The target is a metal-dependent transcriptional regulator.

Target sequence: MDTLLTKRERDCLIAIGDNSAEFPIRLVDLSRIMHIKPPSAIEILKKLEKYNFVARKDGMVVLTADGMEEYHKLLTSHRLFETLFVRMGIDEEKACEEVSSFDFMMEEKTVMDIMAGMGMPKVCPHGKPISDENMH

Starting minibinder sequence: MKLSAEEQEEIREEIREVIRELKEVIKEEEDGDDDDDDDVENEEKAQELIKKILAILFSFFLQ

Computed backbone of the complex, before any changes:
């Protein structure tokens, strides 16, 4: 059973993953990206540290191995449902917004079963793979 | 499956409404103070709405 994130925790994890590919992200930059004050960001980070998804050192934030795995699960879920919404005729920007409200509540097995059952490739509408691994 | 343009718009509106309802359930859960019976009821409601989203998607794409 996967860890159940809140919306705030989901948004924080995505922000870290999106902005720490080459270097750890500074706490002040993370709080600015999220449009919240540093004490609020620290509160969210403490919960993500409790889950072992992030680590903090010297004002820097990184994803742990478990955090990176969770980040990719979120990306896969998000891109799957965004693709489905766009195929339904919903505007891409609106689809992204709506899907972010529930993508973190989907179990990985459910997401993978949908992808397999509908014959969908592991590629989002933006041309990137939905998952880092291509399992053909 | 051939849905009319009107039927497609009705389905899009249906899924938007379910998401709106889900957002309200999530907001109530986050504003909750303690772990009590309300949290269990809200979680069950959220799971029901998630199943609705999936059912709507399947009805739109499967045929």
């Amino acid at each position: 059973m996967d860890t159940l994130l809140t919306k705030r925790e989901r948004d924080c994890l995505i922000a870290i993953g999106d902005n720490s590919a080459e270097f750890p992200i500074r706490l002040v930059d993370l709080s600015r990206i999220m449009h919240i004050k540093p004490p609020s960001a620290i509160e969210i980070l403490k919960k993500l540290e409790k889950y072992n998804f992030v680590a903090r050192k010297d004002g820097m934030v990184v994803l742990t191995a478990d955090g990176m795995e969770e980040y990719h699960k979120l990306l896969t879920s998000h891109r799957l449902f965004e693709t489905l919404f766009v195929r339904m005729g919903i505007d891409e920007e609106k689809a992204c917004e709506e899907v972010s409200s529930f993508d973190f509540m989907m179990e990985e097995k459910t997401v993978m079963d949908i992808m397999a059952g509908m014959g969908m490739p592991k590629v989002c509408p933006h041309g990137k793979p939905i998952s880092d691994e291509n399992m053909h | 499956m051939k849905l009319s343009a009107e039927e497609q718009e009705e389905i899009r509106e249906e899924i938007r409404e379910v998401i709106r309802e889900l957002k309200e359930v999530i907001k109530e859960e986050e504003d909750g103070d303690d772990d009590d019976d309300d949290d269990v009821e809200n979680e069950e409601k959220a799971q029901e709405l998630i199943k609705k989203i999936l059912a709507i998607l399947f009805s739109f794409f499967l045929q």

All structures and binding effects described here come from computational prediction, not from measurement.

## Variant 1: L22->Y/F61->N

Does L22->Y/F61->N make the binder stick better to the target in the prediction? No, predicted binding is far worse. In the parent sequence, L22 on helix 1 rests against target M105, and F61 on helix 2 lies among target L84, R87, M88 and M118. The variant has no reliable docked position. A small polar asparagine probably cannot replace the ring, and tyrosine may crowd M105, but the two effects cannot be separated.

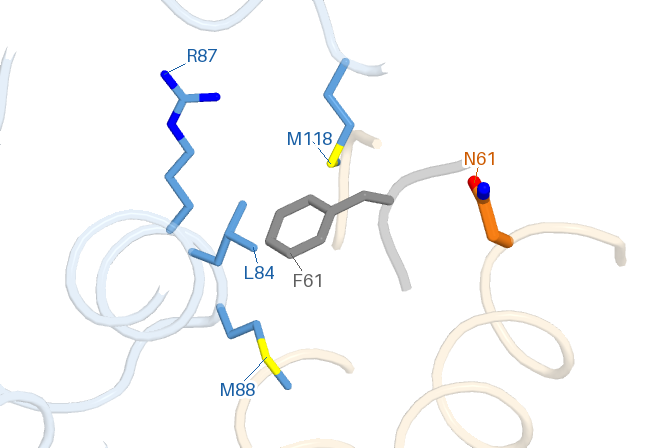
F61->N, overlaid on the parent's pose near target L84, R87, M88 and M118, with the old side chain gray, the new one orange and target residues blue. Dashes in these pictures mark polar contacts in a single prediction; the discussion ignores those that don't recur across predictions.

## Variant 2: I19->S

What does I19->S do to predicted affinity? It reduces it sharply. I19, on helix 1, sits against target F85, E98 and F102, and with serine the binder finds no dependable pose. The likely cause is that a short hydroxyl side chain leaves those aromatic rings poorly covered.

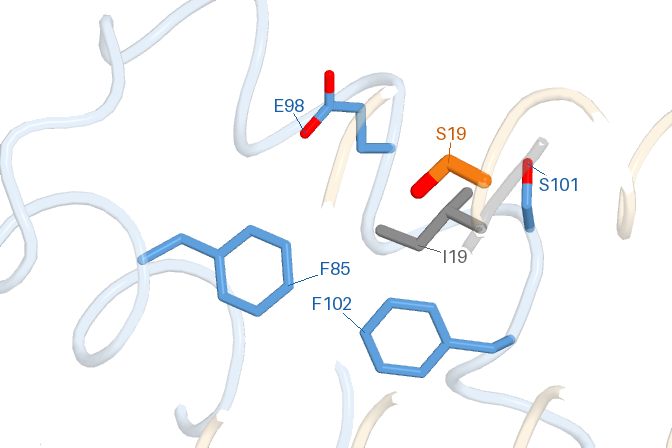
I19->S beside target F85, E98, S101 and F102.

## Variant 3: L54->M/L57->E

Does L54->M/L57->E improve computed affinity? No, it drops steeply. Both leucines are on helix 2, where L54 touches target F81 and M106, and L57 touches target F81, L84 and F85. The variant's placement is uncertain. Burying a glutamate among these nonpolar groups looks costlier than the mild change to methionine, though neither mutation is tested alone.

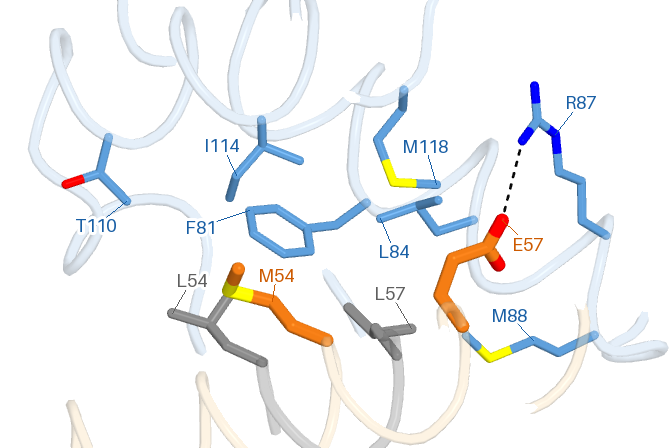
L54->M and L57->E, with target residues including F81, L84, M88 and I114.

## Variant 4: I53->Q/F60->Y

Compared with the parent sequence, has modelled binding improved in the I53->Q/F60->Y version? No, it has declined greatly. On helix 2, I53 normally meets target F102 and F60 meets target M88, but no trustworthy complex emerges after the mutations. Each adds a polar group to a hydrophobic contact, so either could be responsible.

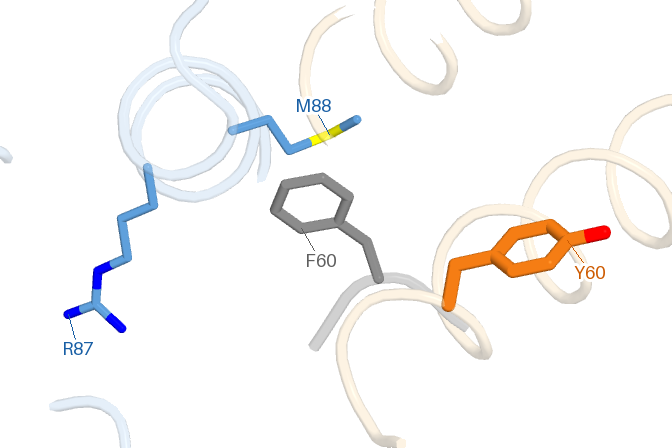
F60->Y, overlaid on the parent's pose near target R87 and M88.

## Variant 5: I19->Y

Is the I19->Y variant predicted to be a stronger binder than the parent sequence? No, much weaker. The isoleucine's fit against target F85, E98 and F102 gives way to an unresolved binding mode. Tyrosine has plenty of nonpolar surface but is probably too bulky. Taken with serine, this suggests that the site is selective about size.

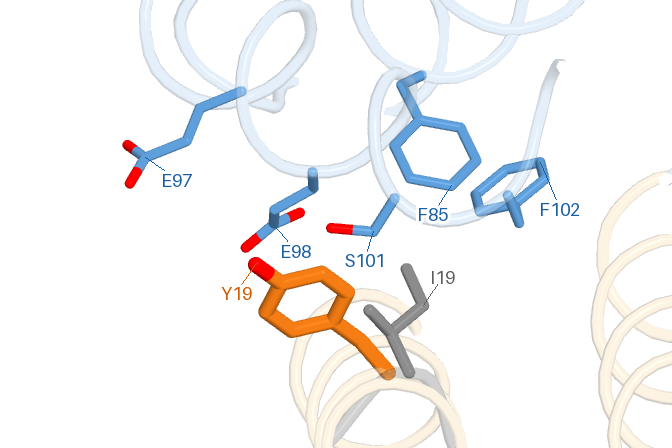
I19->Y near target F85, E97, E98, S101 and F102.

## Variant 6: I19->V/I50->K

If the binder carried I19->V/I50->K, would its predicted binding get stronger? No, it would weaken severely, leaving no credible pose. Valine trims a carbon from the side chain facing target F85, E98 and F102. Lysine brings a charge to helix 2, where I50 lies against target M105 and M106. The charge is the more drastic change, but this pair alone cannot assign the loss.

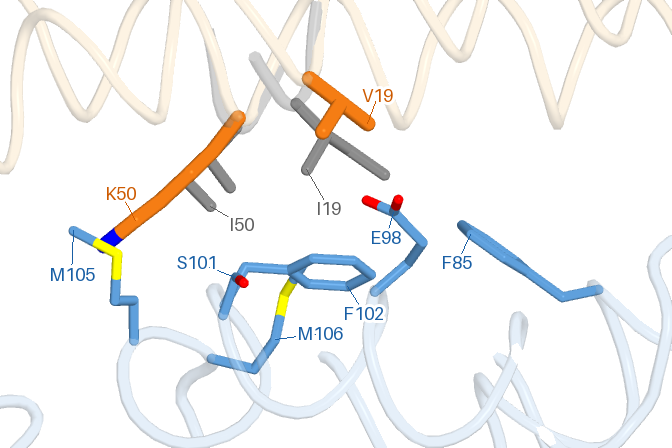
I19->V and I50->K, overlaid on the parent's pose near target F85, F102, M105 and M106.

## Variant 7: I19->T/F60->Y

Does I19->T/F60->Y help the binder hold the target in the model? No, predicted binding is much worse, and the docking is unreliable. Threonine keeps the branching of I19 but would put a hydroxyl by target F85 and F102, while tyrosine would add another by target M88. F60->Y has now appeared in two losing pairs, yet its partners could explain both results.

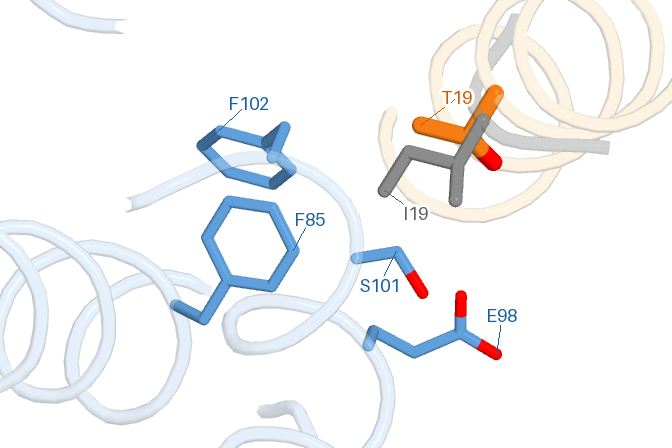
I19->T, overlaid on the parent's pose near target F85, E98, S101 and F102.

## Variant 8: I19->Q

What effect does I19->Q have on computed affinity? It lowers it greatly. The prediction no longer settles on a pose, so nothing can be said of new contacts. Glutamine is long enough to reach target F85 and F102, but its amide would probably give up water there without finding adequate hydrogen-bond partners.

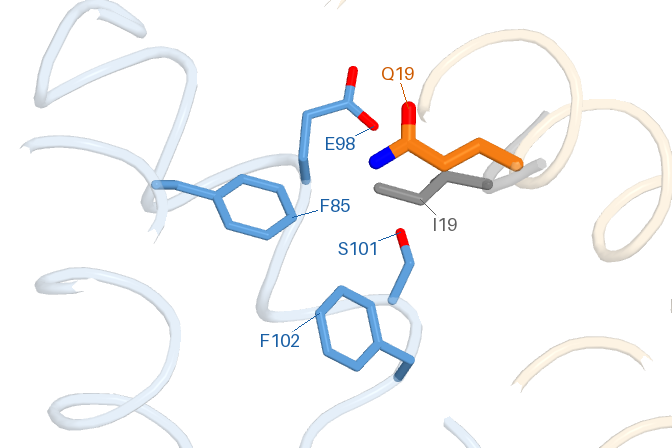
I19->Q, overlaid on the parent's pose near target F85, E98, S101 and F102.

## Variant 9: I15->W/F61->D

Is affinity expected to improve with I15->W/F61->D? No, it falls a long way, with no well-defined complex. I15, on helix 1, contacts target F85, and tryptophan may overfill that space. Aspartate removes the ring that covers target L84, M88 and M118. Although target R87 offers a nearby positive charge, any attraction appears insufficient to rescue this pair.

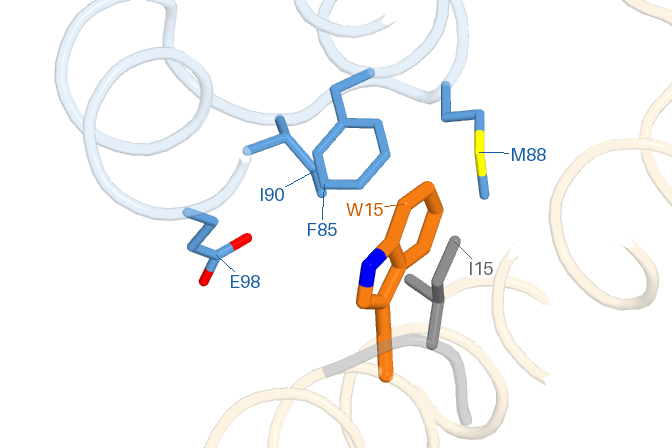
I15->W near target F85, M88, I90 and E98.

## Variant 10: L22->T/K23->H

Relative to the parent sequence, has predicted binding improved with L22->T/K23->H? No, it has declined steeply, and the pose is in doubt. On helix 1, L22 covers target M105, while K23 forms a salt bridge with target E98 and touches target S101. Threonine offers less hydrophobic surface, and histidine is shorter than lysine and mostly uncharged, so both contacts may suffer.

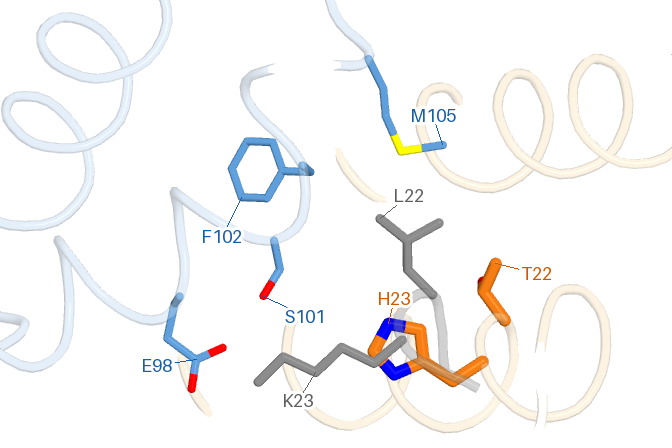
L22->T and K23->H, overlaid on the parent's pose near target E98, S101, F102 and M105.

## Variant 11: A46->V/F60->I

Is the A46->V/F60->I variant a stronger binder in the calculation? No, far weaker. On helix 2, A46 only grazes target M105, and F60 leans on target M88. The variant cannot be placed with any assurance. Both replacements are hydrophobic, so the contacts give no clear explanation, although such beta-branched residues are generally less favorable in helices.

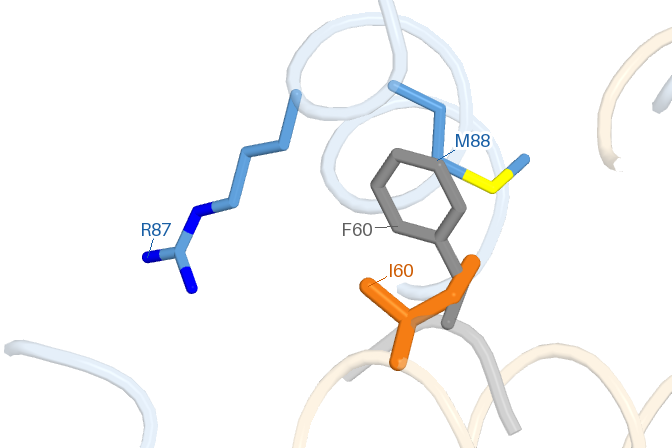
F60->I beside target R87 and M88.

## Variant 12: K23->S/I26->L

Would K23->S/I26->L strengthen predicted binding? No, it would weaken it greatly. S23 loses the salt bridge to target E98 and only brushes target S101. Further along helix 1, L26 meets target M105 just as I26 does, and binder E43 gains a contact with target L4. The missing salt bridge is the most plausible cause, though a cost from leucine cannot be excluded.

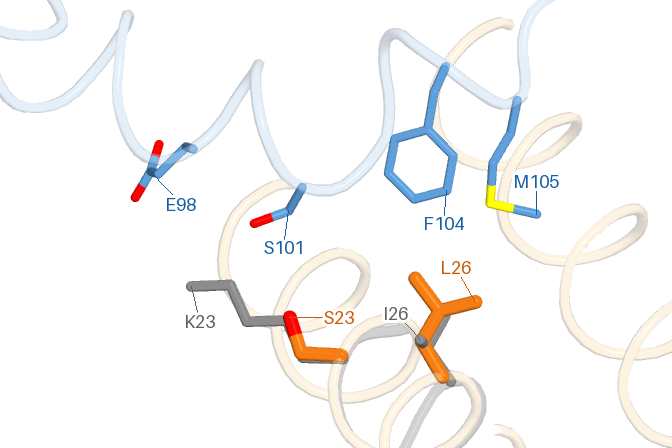
K23->S and I26->L near target E98, S101, F104 and M105.

## Variant 13: I15->L/K23->R

Does I15->L/K23->R make the binder stick better in the prediction? Yes, it improves predicted binding. L15 keeps the contact with target F85 and also reaches target M88. R23 preserves the salt bridge with target E98 and adds a hydrogen bond to target S101, as its broad guanidinium group allows. Binder L57 loses contact with target L84. Either mutation may supply the gain, and both are carried into the new parent sequence.

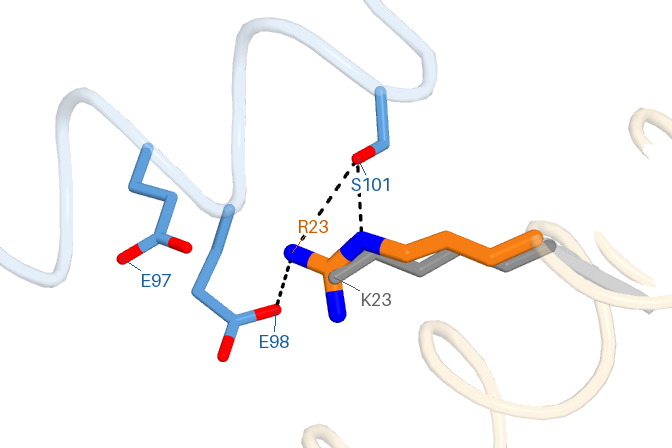
K23->R near target E97, E98 and S101.

## Variant 14: S4->P

What does S4->P do to predicted affinity? It leaves it about the same. Position 4 lies in a loop at the binder's N-terminus, and neither serine nor proline makes a lasting contact with the target, which probably explains the indifference. The parent sequence keeps S4.

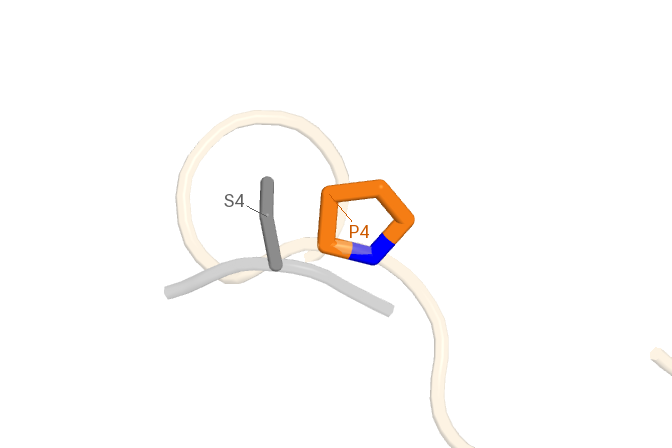
S4->P, with no target residue close enough to be drawn.

## Variant 15: L15->Y/I53->W

Does L15->Y/I53->W improve modelled affinity? No, it drops sharply, and no convincing pose remains. In the parent sequence, L15 fits against target F85 and M88, and I53 against target F102. Large aromatic rings at these sites may prop the helices away from the target, though the blame cannot be divided between them.

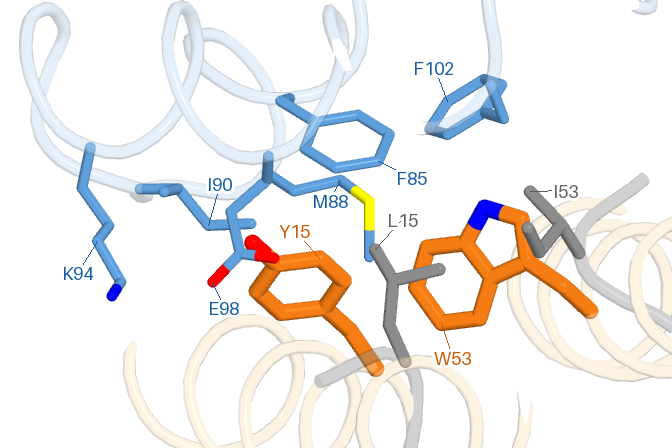
L15->Y and I53->W, overlaid on the parent's pose near target F85, M88, I90 and F102.

## Variant 16: R16->L

Compared with the parent sequence, has predicted binding improved in the R16->L version? Yes, it has. R16, on helix 1, makes only marginal contact with target E98, whereas L16 settles against it. Binder R23 also gains packing against target S101, while binder I50 loses contact with target F102. Leucine probably covers the carbon portion of the glutamate, which seems more useful than a charge that forms no salt bridge. L16 joins the parent sequence.

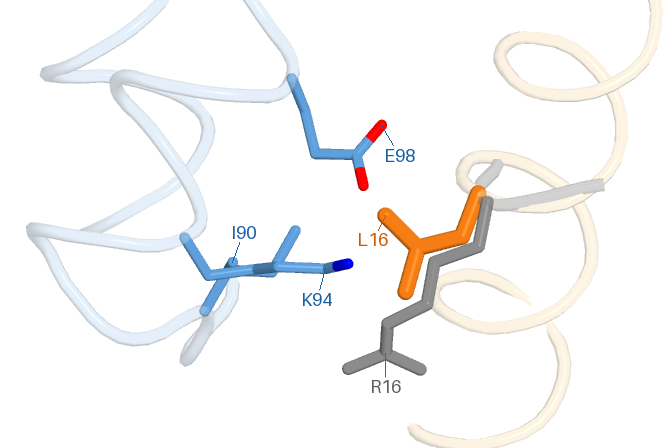
R16->L near target I90, K94 and E98.

## Variant 17: I50->W

Is the I50->W variant expected to bind more strongly than the parent sequence? No, far more weakly. I50 contacts target M105 and M106, while W50 keeps M106 but trades M105 for target T110. Binder L54 also loses its contact with target M106. The large ring appears to disturb a closely fitted patch, so hydrophobicity alone seems insufficient here.

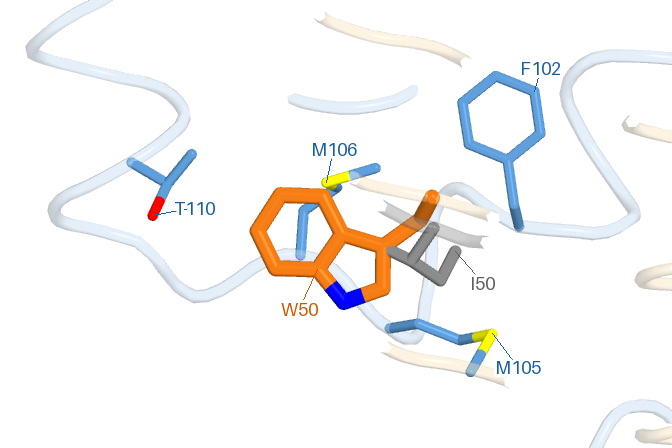
I50->W near target F102, M105, M106 and T110.

## Variant 18: L54->K

If the binder carried L54->K, would computed binding get stronger? No, it would weaken greatly. L54 nestles against target F81 and M106, but K54 leaves both and touches target T110. The charged tip probably turns away from the nonpolar patch and leaves it unfilled.

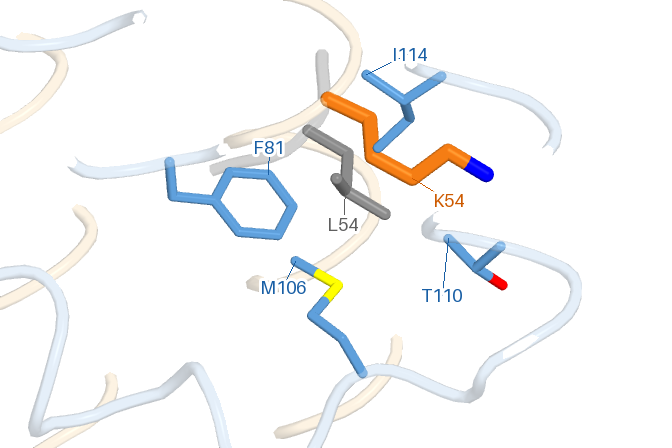
L54->K near target F81, M106, T110 and I114.

## Variant 19: I19->V

Does I19->V improve the binder's predicted grip on the target? No, it stays roughly where it is. V19 retains the contacts with target F85, E98 and F102. Binder L16, I50 and L57 gain contacts with target I90, F102 and L84, respectively, while binder R23 loses its hydrogen bond to target S101. A slightly smaller aliphatic residue thus seems acceptable. This points to I50->K as the main problem in variant 6, although the parent sequence differs there. I19 is retained.

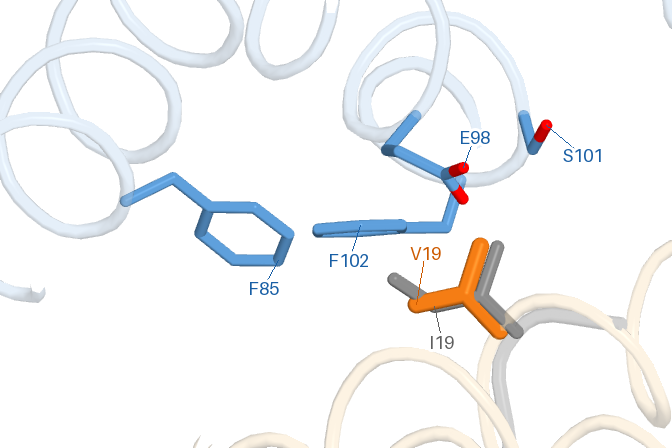
I19->V beside target F85, E98, S101 and F102.

## What this target wants

The best design carries I15->L/R16->L/K23->R. It is predicted to bind far better than the starting sequence, and its modelled interface is well defined.

Final sequence: MKLSAEEQEEIREELLEVIRELREVIKEEEDGDDDDDDDVENEEKAQELIKKILAILFSFFLQ

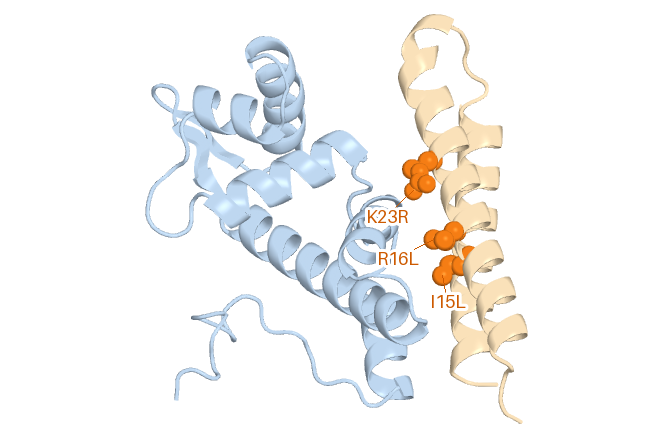
The final complex, with the target pale blue, the binder pale orange and the side chains that differ from the start shown as orange spheres.

The predictions favor two helices presenting closely fitted hydrophobic side chains to the target's phenylalanines and methionines. On helix 1, binder position 19 needs a compact aliphatic residue, isoleucine or valine, against target F85 and F102. Leucine suits position 16 beside target E98. L15 covers target F85 and M88, and L22 and I26 cover target M105.

On helix 2, the predictions favor keeping I50 against target M105 and M106, and L54 against target F81 and M106. Binder I53, L57, F60 and F61 extend this surface across target F102, F85, L84, M88 and M118, although the evidence for them comes only from paired mutations.

Among polar contacts, the predictions favor a long, positively charged residue at binder position 23 to pair with target E98, with arginine also reaching target S101. Binder R12 hydrogen-bonds to the backbone of target M88, but is never varied. The changes to avoid are polar or charged groups in the hydrophobic face, large aromatic rings in place of its aliphatic residues, and loss of the salt bridge to target E98.